# Antibody mutations at the interface with YbzH

YbzH is an uncharacterized helix-turn-helix transcriptional regulator from Bacillus subtilis. The site addressed by the antibody Fv comprised an acidic loop and neighbouring helices and strands.

Target sequence: MEPIEVFKALSNESRLQILQWLKEPDRHFAPHEGIDMNTIGVCVSQITDKLKMTQSTASQYLTILLRAGLIKAERIGKYTYYKRDEEAIGKLADFLKTEI

Starting Fv: VH: QVQLVQSGAEVKKPGASVKVSCKASGYNFTDHALHWVRQAPGQGLEWMGYIYPGRGSAKYAQNFQDRVTMTRDTSISTAYMELSRLRSDDTAVYYCARITKAGGGIFLQYWGQGTTVTVSS VL: DIVMSQSPSSLSASVGDRVTITCKSSQSLLSKVTGKNPLAWYQQKPGKSPKLLIYWASIRASGVPDRFSGSGSGTDFTLTISSLQPEDFATYYCQQFYRGRTFGQGTKLEIK

Here is the predicted structure of the unmutated complex.
């Protein structure tokens, strides 16, 4: 994970908001049946709906976060679910503490 | 290879608390929920809840909501289940179990050896 | 909460028999999201931890022999052992994870 790519990914208010929602998904979303949002994640359509943006724009934001290593994706049936990469977030916090 | 090693047997009096540990190895501890399941003597399995160690987030079964606390220490890859205000019907074997996401489901594939908790006056 | 009811509570069978254990849920487990049934089967031998056999109602877990199969959808589910072996005596549990997690009460399989 390159620090500069992480900071670029975070320099958008909507992408930061997505990470904040995924920190406490039960407070912001209703789970799909058989899906635990803390373990598996939140569906792209649920994130799109909450952002009030096109699915194309929401998918681009999720791709940016995914490529930066800040979230993980898992496909189940016809849906894709996203959750925070807690190890990556922890490493980012350590980097900020020790290098900046 | 995933391993879950639990703390040893405990004997408690009614009204006390018990804290059972589950040390994980062979995987990234912060990536996978750890579930707690108990089994009273001669009885079936009862799900108690889980902790997601990355954030320390926990969800509890309704029957245990007021008495159970699930925590972890990521520095030693260890999860804890504490059950308070113990009653004699809390006598059981307590298991930790890690999920697998095979096929996108959340299934309890890896189990600890169990911890016997006996509550008696 | 979703109640899982197993039948029979116990049964005896001989090596080589075909054995069927049923599990009924108090409401449909068919997920509109996945098109699958979030139901698992576990085997537990005395003094041992449970072992996952079947997930998503019908998919065998890694290392589980082909004689074990799962079927069903909605409210009615079946675990079948096509040719019973001596090592198959155990208690079998179904578990739903459609909403929350609940286990069936168990089915004890004894071998004659």
């Amino acid at each position: 994970m390159e620090p500069i790519e992480v900071f670029k990914a975070l320099s958008n208010e909507s992408r930061l908001q997505i990470l904040q929602w995924l920190k406490e998904p039960d407070r912001h979303f209703a789970p799909h049946e058989g899906i635990d949002m803390n373990t598996i994640g939140v569906c792209v359509s649920q994130i799109t709906d909450k952002l009030k943006m096109t699915q194309s724009t929401a998918s681009q934001y999720l791709t940016i976060l995914l490529r930066a290593g800040l979230i993980k994706a898992e496909r189940i049936g016809k849906y894709t679910y996203y959750k925070r990469d807690e190890e990556a977030i922890g490493k980012l916090a350590d980097f900020l503490k020790t290098e900046i | 290879q995933v391993q879950l090693v639990q703390s040893g047997a405990e004997v408690k009096k009614p009204g006390a608390s018990v804290k059972v540990s589950c040390k994980a190895s062979g995987y990234n501890f912060t990536d996978h929920a750890l579930h707690w399941v108990r089994q009273a003597p001669g009885q079936g399995l009862e799900w108690m809840g889980y902790i997601y160690p990355g954030r320390g987030s926990a969800k509890y079964a309704q029957n245990f909501q007021d008495r159970v606390t699930m925590t972890r220490d990521t520095s030693i890859s260890t999860a804890y289940m504490e059950l308070s205000r113990l009653r004699s019907d809390d006598t059981a074997v307590y298991y930790c179990a890690r999920i697998t996401k095979a096929g996108g489901g959340i299934f309890l594939q890896y189990w600890g050896q169990g911890t016997t908790v006996t509550v008696s006056s | 909460d979703i109640v899982m009811s197993q039948s029979p509570s116990s049964l005896s069978a001989s090596v080589g028999d075909r054995v069927t254990i049923t599990c009924k849920s108090s409401q449909s487990l068919l997920s509109k999201v996945t098109g699958k049934n979030p139901l698992a089967w576990y085997q537990q031998k005395p003094g041992k931890s449970p072992k996952l056999l079947i997930y998503w109602a019908s998919i065998r877990a890694s290392g589980v022999p082909d004689r074990f199969s799962g079927s069903g959808s909605g409210t009615d589910f079946t675990l079948t052992i096509s040719s019973l072996q001596p090592e198959d005596f155990a208690t079998y549990y179904c578990q739903q994870f459609y909403r929350g997690r609940t286990f069936g009460q168990g089915t004890k399989l004894e071998i004659k």

All structures and binding outcomes here were predicted by computation, and none was measured in an experiment. Residues were numbered sequentially along each chain. Each round mutated the parent sequence, meaning the best design up to that point, and was compared with it.

## Light-chain contacts with the target loop

Round 1 introduced light-chain Val33Pro/Phe97Trp. The valine had rested against target His32 and Tyr79, and the phenylalanine against target Gly34. The pair was predicted to improve binding and was carried forward. Both new residues kept those contacts, and the tryptophan added a hydrogen bond to the Gly34 backbone, while heavy-chain Lys101 gained a salt bridge with target Glu74. The indole NH, which phenylalanine lacks, or a loop stiffened by proline may have helped.

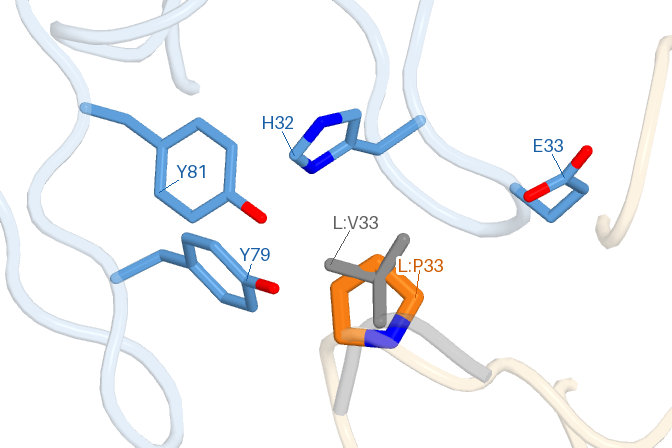
Light-chain Val33Pro near target His32, Glu33, Tyr79 and Tyr81, with the old side chain gray, the new one orange and target residues blue. Dashes in these pictures mark polar contacts in a single prediction; only those that persist from model to model count as bonds in the text.

## CDR-H2, CDR-H3 and CDR-L3

Round 2 tested heavy-chain Arg55Tyr/Gly104Phe. The arginine had formed a salt bridge with target Glu86 and hydrogen bonds to target Asn38 and the Lys23 backbone, while lying near the like charge of target Arg84. The glycine had grazed target Ile40, Glu74 and Ile76. These mutations were predicted to impair binding severely and were discarded. No reliable pose emerged, leaving the cause unclear.

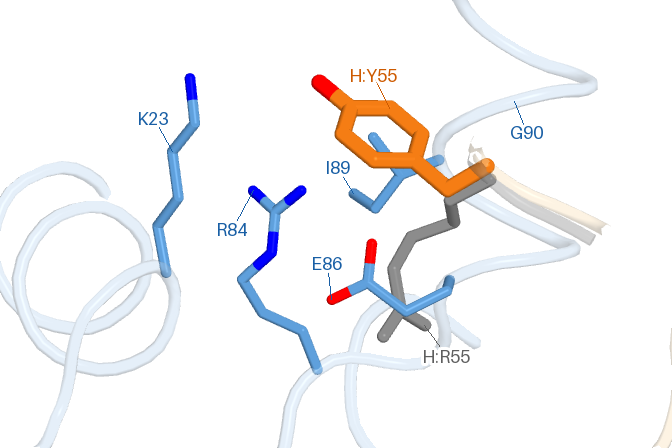
Heavy-chain Arg55Tyr near target Lys23, Arg84 and Glu86, with the old binder laid onto the new pose.

In round 3, heavy-chain Ala58Thr altered a residue with no persistent target contact. Predicted binding was essentially unchanged, and the parent sequence stood. The threonine also failed to engage the target, which probably explained the result.

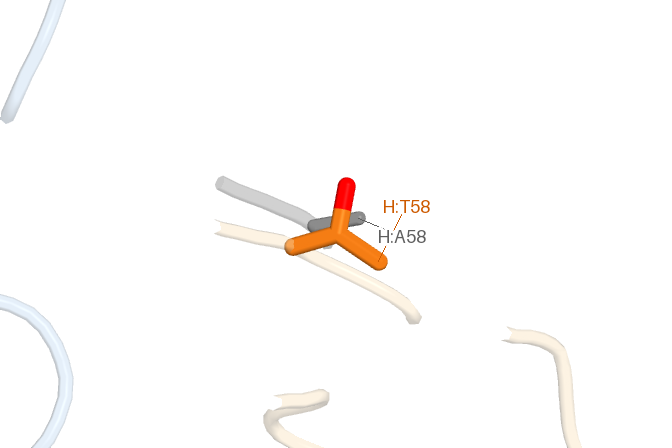
Heavy-chain Ala58Thr, with no target residue close enough to be drawn.

Heavy-chain Gly104Arg, in round 4, replaced the glycine skirting target Ile40, Glu74 and Ile76. It was predicted to impair binding greatly and was dropped. The complex could not be modelled with confidence, so a poor fit of the long, charged side chain beside the two isoleucines remained a conjecture.

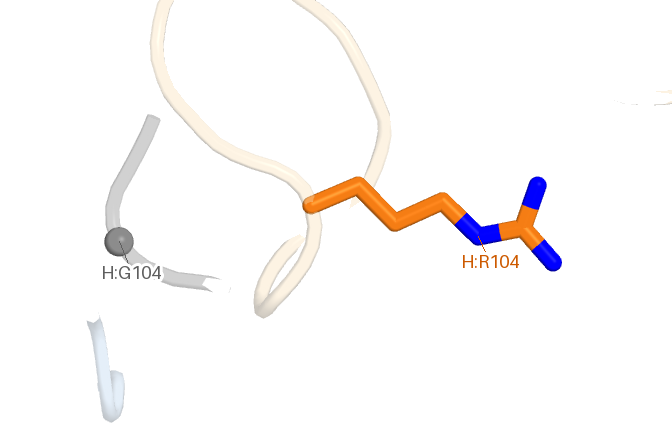
Heavy-chain Gly104Arg, with the old binder laid onto the new pose and no target residue close enough to be drawn.

Round 5 combined heavy-chain Arg55Tyr with light-chain Tyr98Phe. The arginine had paired with target Glu86, and the light-chain tyrosine had touched target Glu33 and shared a backbone hydrogen bond with Gly34. No appreciable change in binding was predicted, and neither mutation was kept. Heavy-chain Tyr55 lay against target Lys23 and hydrogen-bonded to Arg84 and Glu86, while light-chain Phe98 preserved the existing contacts. Heavy-chain Tyr50 switched a hydrogen bond from target Asp36 to Asp26, so gains and losses may have cancelled.

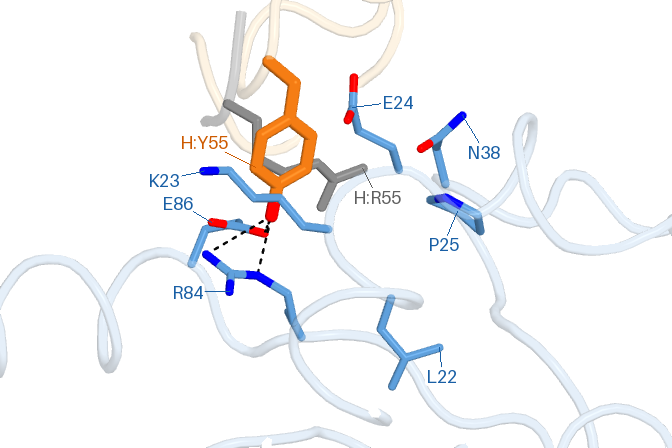
Heavy-chain Arg55Tyr among target Lys23, Asn38, Arg84 and Glu86.

Round 6 paired heavy-chain Ala58Thr, at a position out of contact, with light-chain Tyr98Phe, beside target Glu33 and Gly34. Together they were predicted to improve binding slightly, and both entered the parent sequence. The contacts were unchanged and did not explain the gain.

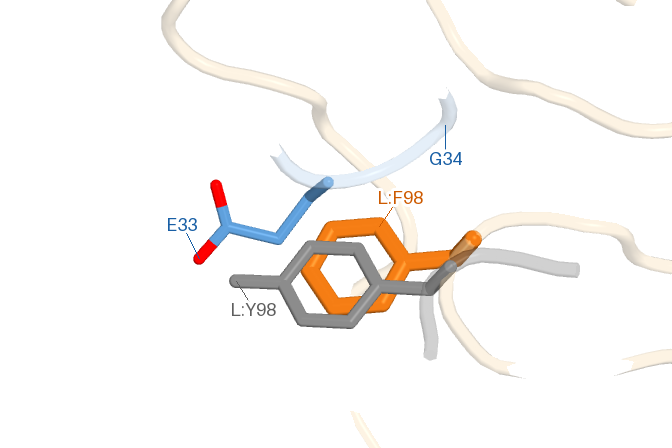
Light-chain Tyr98Phe beside target Glu33 and Gly34.

## Heavy-chain contacts with the target helices and strands

Round 7 introduced heavy-chain Ile99Thr/Lys101Arg. The isoleucine had brushed target Thr39; the lysine had lain along target Thr39 and Ile40 and formed a salt bridge with Glu74, close to Lys83. Binding was predicted to stay about level, and the pair was set aside. The threonine lost contact and the arginine scarcely reached Glu74, but heavy-chain Tyr50 and Tyr52 now met target Thr39, possibly compensating.

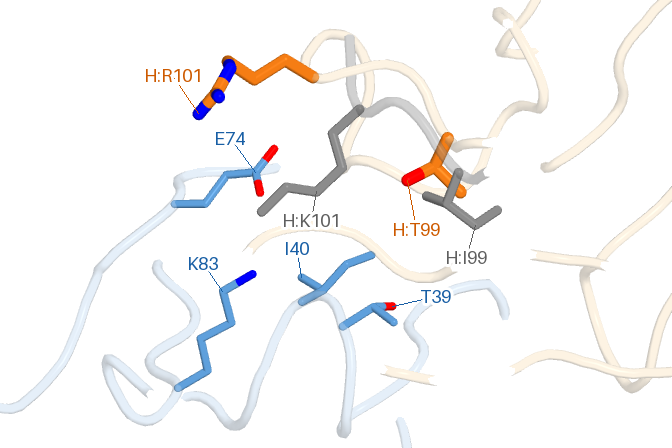
Heavy-chain Ile99Thr/Lys101Arg near target Thr39, Ile40, Glu74 and Lys83.

In round 8, heavy-chain Gly54Leu added a side chain where there had been no stable contact. This was predicted to improve binding slightly and was retained. The leucine settled against target Glu86, and the added surface contact plausibly outweighed the loss of interactions between heavy-chain Tyr50 and target Asp36.

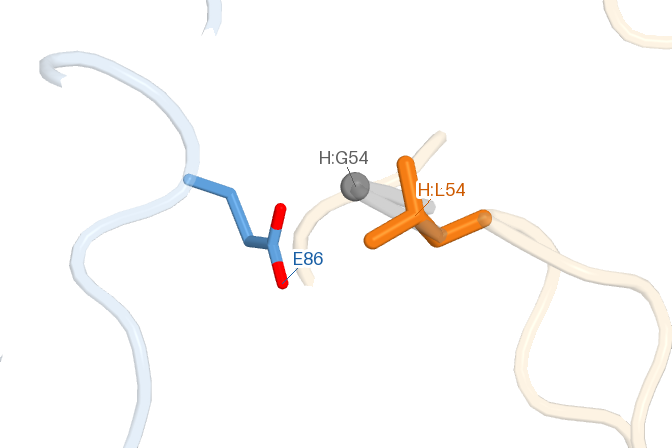
Heavy-chain Gly54Leu beside target Glu86.

Round 9 tested heavy-chain Tyr52Arg/Gly104Phe. The tyrosine had leaned on target Asn38, and the glycine backbone had hydrogen-bonded to target Glu74. The combination was predicted to improve binding and became the parent sequence. The arginine hydrogen-bonded to target Asn38 and the Lys23 backbone, the phenylalanine covered target Ile76, and light-chain Arg101 gained a salt bridge with target Asp36. Both the new hydrogen bonds and the hydrophobic contact could have contributed. The contrast with round 2 suggested that the effect of this phenylalanine depended on the surrounding sequence.

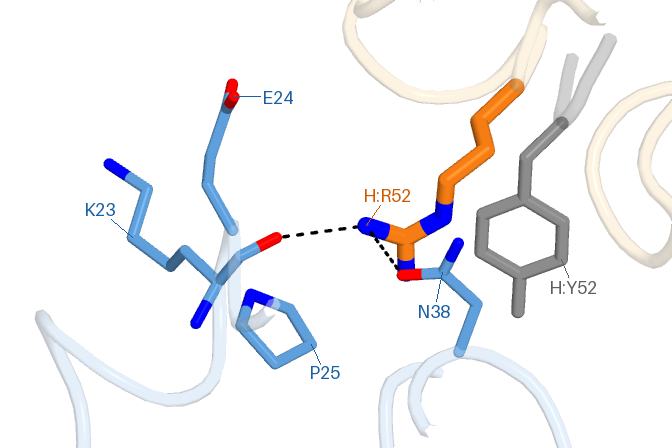
Heavy-chain Tyr52Arg near target Lys23, Glu24, Pro25 and Asn38.

Heavy-chain Arg55Tyr/Gly103Asn followed in round 10. The arginine had paired with target Glu86 while sitting near the positive charges of Lys23 and Arg84, and the glycine had lightly touched target Glu74. Predicted to improve binding, both mutations were adopted. The tyrosine rested against Lys23 and Glu86 and hydrogen-bonded to Arg84 and Glu86, whereas the asparagine made no lasting contact. Relief of charge repulsion was a plausible reason, perhaps mattering more than in earlier rounds now that heavy-chain Arg52 was nearby. The two mutations were not separated, however.

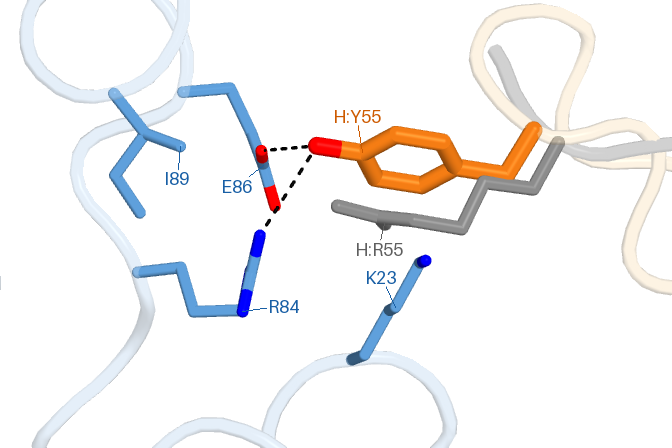
Heavy-chain Arg55Tyr near target Lys23, Arg84, Glu86 and Ile89.

Round 11 joined heavy-chain Lys101Leu to light-chain Phe98Tyr. The lysine had contacted target Thr39 and paired with Glu74, and the phenylalanine had adjoined target Glu33 and Gly34. The predicted effect on binding was negligible, so the parent sequence remained. The leucine touched target Thr39 and Ile40, and the tyrosine kept its predecessor's contacts. Nonpolar contact and less repulsion from target Lys83 may have offset lost salt bridges to target Glu74 and Asp36.

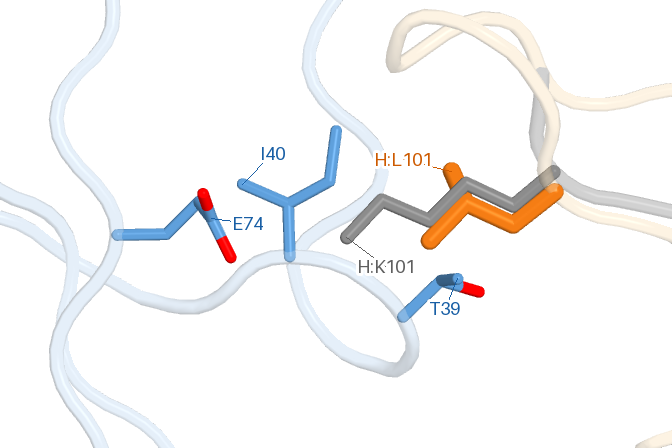
Heavy-chain Lys101Leu near target Thr39, Ile40 and Glu74.

In round 12, heavy-chain Ile106Val shortened a side chain lying against target Asp36 and Thr39. The mutation was predicted to improve binding by a small margin and was carried forward. Valine touched the same residues, so the contacts offered no explanation.

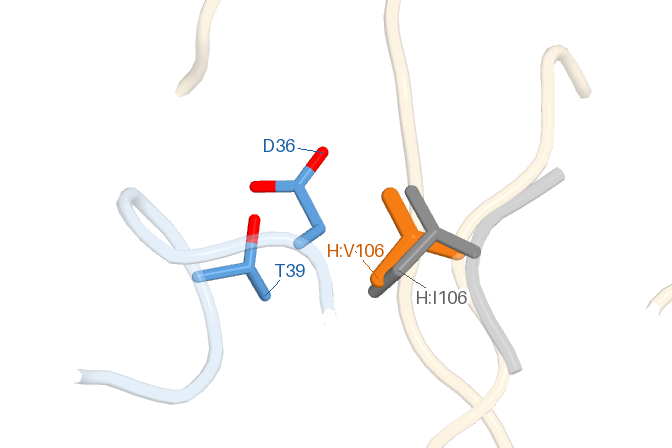
Heavy-chain Ile106Val beside target Asp36 and Thr39.

Round 13 examined heavy-chain Lys101Leu alone, replacing the lysine that spanned target Thr39 and Ile40 and paired with Glu74. It was predicted to impair binding slightly and was rejected. The leucine retained only the Thr39 contact. Taken with rounds 7 and 11, this suggested a modest net benefit from the lysine, perhaps limited by nearby target Lys83.

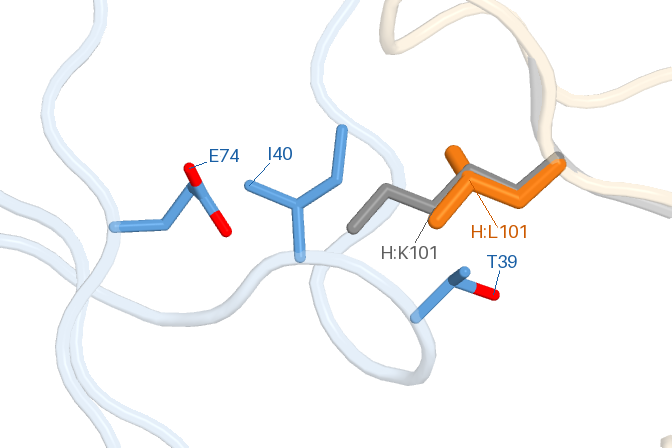
Heavy-chain Lys101Leu with target Thr39, Ile40 and Glu74.

## The target loop and its flanking surfaces

Round 14 isolated light-chain Phe98Tyr, where the ring had met target Glu33 and the backbone had bonded to Gly34. Predicted binding hardly moved, and phenylalanine stayed. The tyrosine hydrogen-bonded to Glu33 but lost the backbone bond to Gly34, apparently an even exchange.

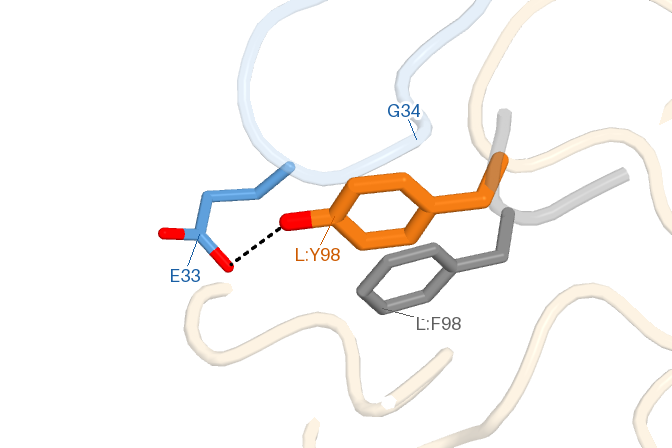
Light-chain Phe98Tyr beside target Glu33 and Gly34.

Round 15 combined heavy-chain Phe104Val with light-chain Phe98Tyr. The former ring had contacted target Glu74 and Ile76, and the latter residue target Glu33 and Gly34. Binding was predicted to be much the same, and neither change was adopted. The valine still reached Ile76 and the tyrosine preserved the loop contacts, suggesting that a smaller hydrophobic side chain could suffice at heavy-chain position 104.

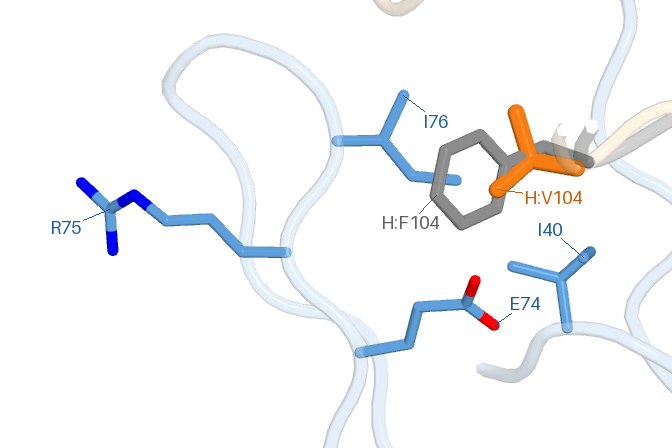
Heavy-chain Phe104Val near target Ile40, Glu74, Arg75 and Ile76.

Round 16 introduced heavy-chain Tyr55Gly and light-chain Pro33Val. The tyrosine had engaged target Lys23, Arg84 and Glu86, and the proline target His32, Ile35 and Tyr79. The pair was predicted to impair binding sharply and was discarded. The glycine only skimmed target Glu24 and Arg27, and heavy-chain Arg52 lost its hold on target Asn38. The valine still contacted target Ile35, Ile76, Tyr79 and Tyr81, so removal of the tyrosine seemed the likelier cause, although it was not tested alone.

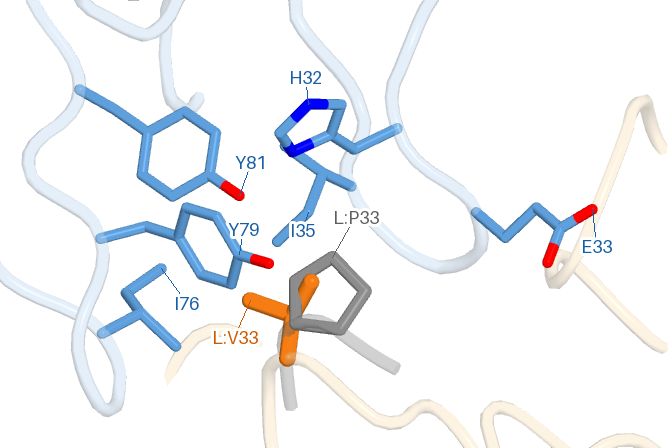
Light-chain Pro33Val among target His32, Ile35, Ile76, Tyr79 and Tyr81.

In round 17, light-chain Trp97Asn removed the indole that covered target Gly34 and hydrogen-bonded to its backbone. The mutation was predicted to leave binding about the same and was not kept. Asparagine made only marginal contact with Gly34; new contacts elsewhere, including heavy-chain Phe104 with target Ile40, may have compensated.

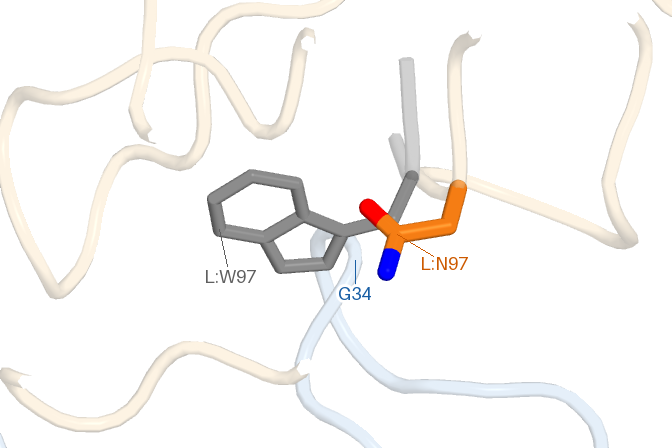
Light-chain Trp97Asn beside target Gly34.

Light-chain Trp97Tyr, in round 18, replaced the same indole on target Gly34 with a phenol. Little change in binding was predicted, and tryptophan was retained. Tyrosine also scarcely reached Gly34, implying that the indole hydrogen bond was dispensable in this parent sequence.

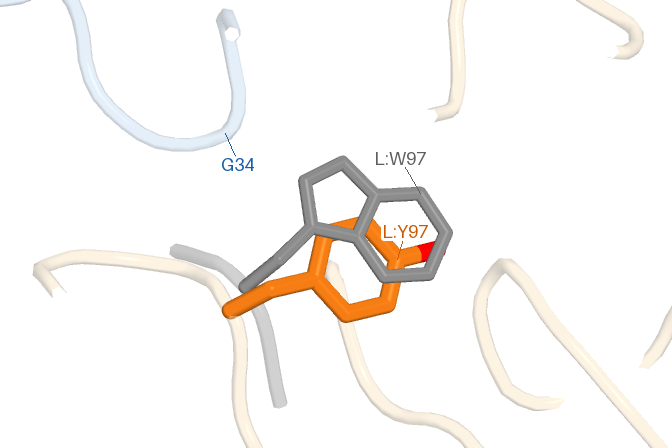
Light-chain Trp97Tyr beside target Gly34.

Round 19 tested heavy-chain Thr58Ala/Phe104Gly. The threonine backbone had by then formed a hydrogen bond with target Arg27, and the phenylalanine had lain against target Glu74 and Ile76. These reversions were predicted to impair binding and were rejected. The alanine had no regular contact, and the glycine only grazed target Ile40, Glu74 and Ile76. Lost hydrophobic cover over Ile76, the lost hydrogen bond, or both could have been responsible.

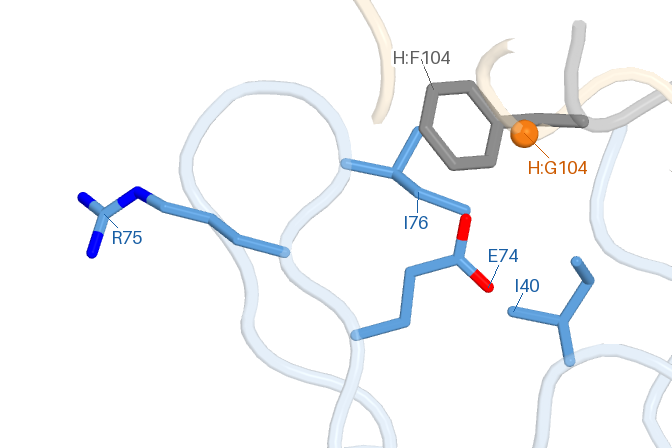
Heavy-chain Phe104Gly near target Ile40, Glu74, Arg75 and Ile76.

## The interface as a whole

The best design was the parent sequence established in round 12. It carried heavy-chain Tyr52Arg/Gly54Leu/Arg55Tyr/Ala58Thr/Gly103Asn/Gly104Phe/Ile106Val and light-chain Val33Pro/Phe97Trp/Tyr98Phe. Its interface was modelled with confidence, and it was predicted to bind far better than the starting Fv.

Final Fv: VH: QVQLVQSGAEVKKPGASVKVSCKASGYNFTDHALHWVRQAPGQGLEWMGYIRPLYGSTKYAQNFQDRVTMTRDTSISTAYMELSRLRSDDTAVYYCARITKANFGVFLQYWGQGTTVTVSS VL: DIVMSQSPSSLSASVGDRVTITCKSSQSLLSKPTGKNPLAWYQQKPGKSPKLLIYWASIRASGVPDRFSGSGSGTDFTLTISSLQPEDFATYYCQQWFRGRTFGQGTKLEIK

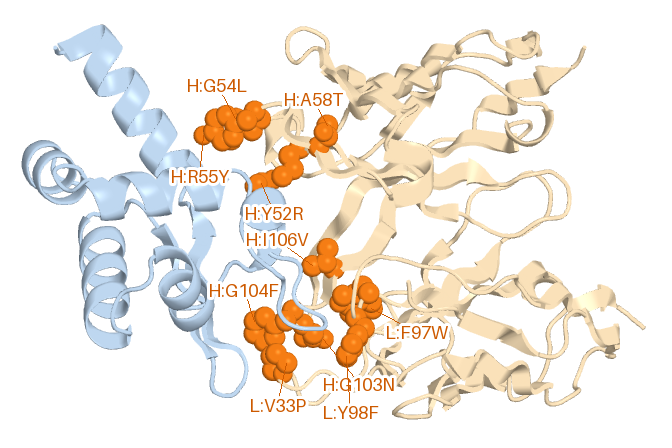
The whole final complex, with the target pale blue, the binder pale orange and side chains that differ from the start as orange spheres.

The predictions favored a CDR-H2 that combined hydrogen bonding with close packing: heavy-chain Arg52 reaching target Asn38 and the Lys23 backbone, heavy-chain Leu54 against target Glu86, and a neutral, hydrogen-bonding aromatic, heavy-chain Tyr55, among the mixed charges of target Lys23, Arg84 and Glu86. In heavy-chain CDR-H3, they favored phenylalanine or valine at position 104 over target Ile76, given that CDR-H2, with mild preferences for lysine at 101 opposite target Glu74 and valine at 106 against target Asp36 and Thr39.

The light chain covered the target loop, with its Pro33 against target His32, Ile35 and Tyr79, and its Arg99 and Arg101 paired with target Glu33 and Asp36. Light-chain position 97 tolerated tryptophan, tyrosine or asparagine, and 98 either phenylalanine or tyrosine. The predictions disfavored arginine at heavy-chain position 104, heavy-chain Arg55Tyr/Gly104Phe in an otherwise unchanged heavy chain, and combinations that cut heavy-chain Tyr55 or Phe104 down to glycine.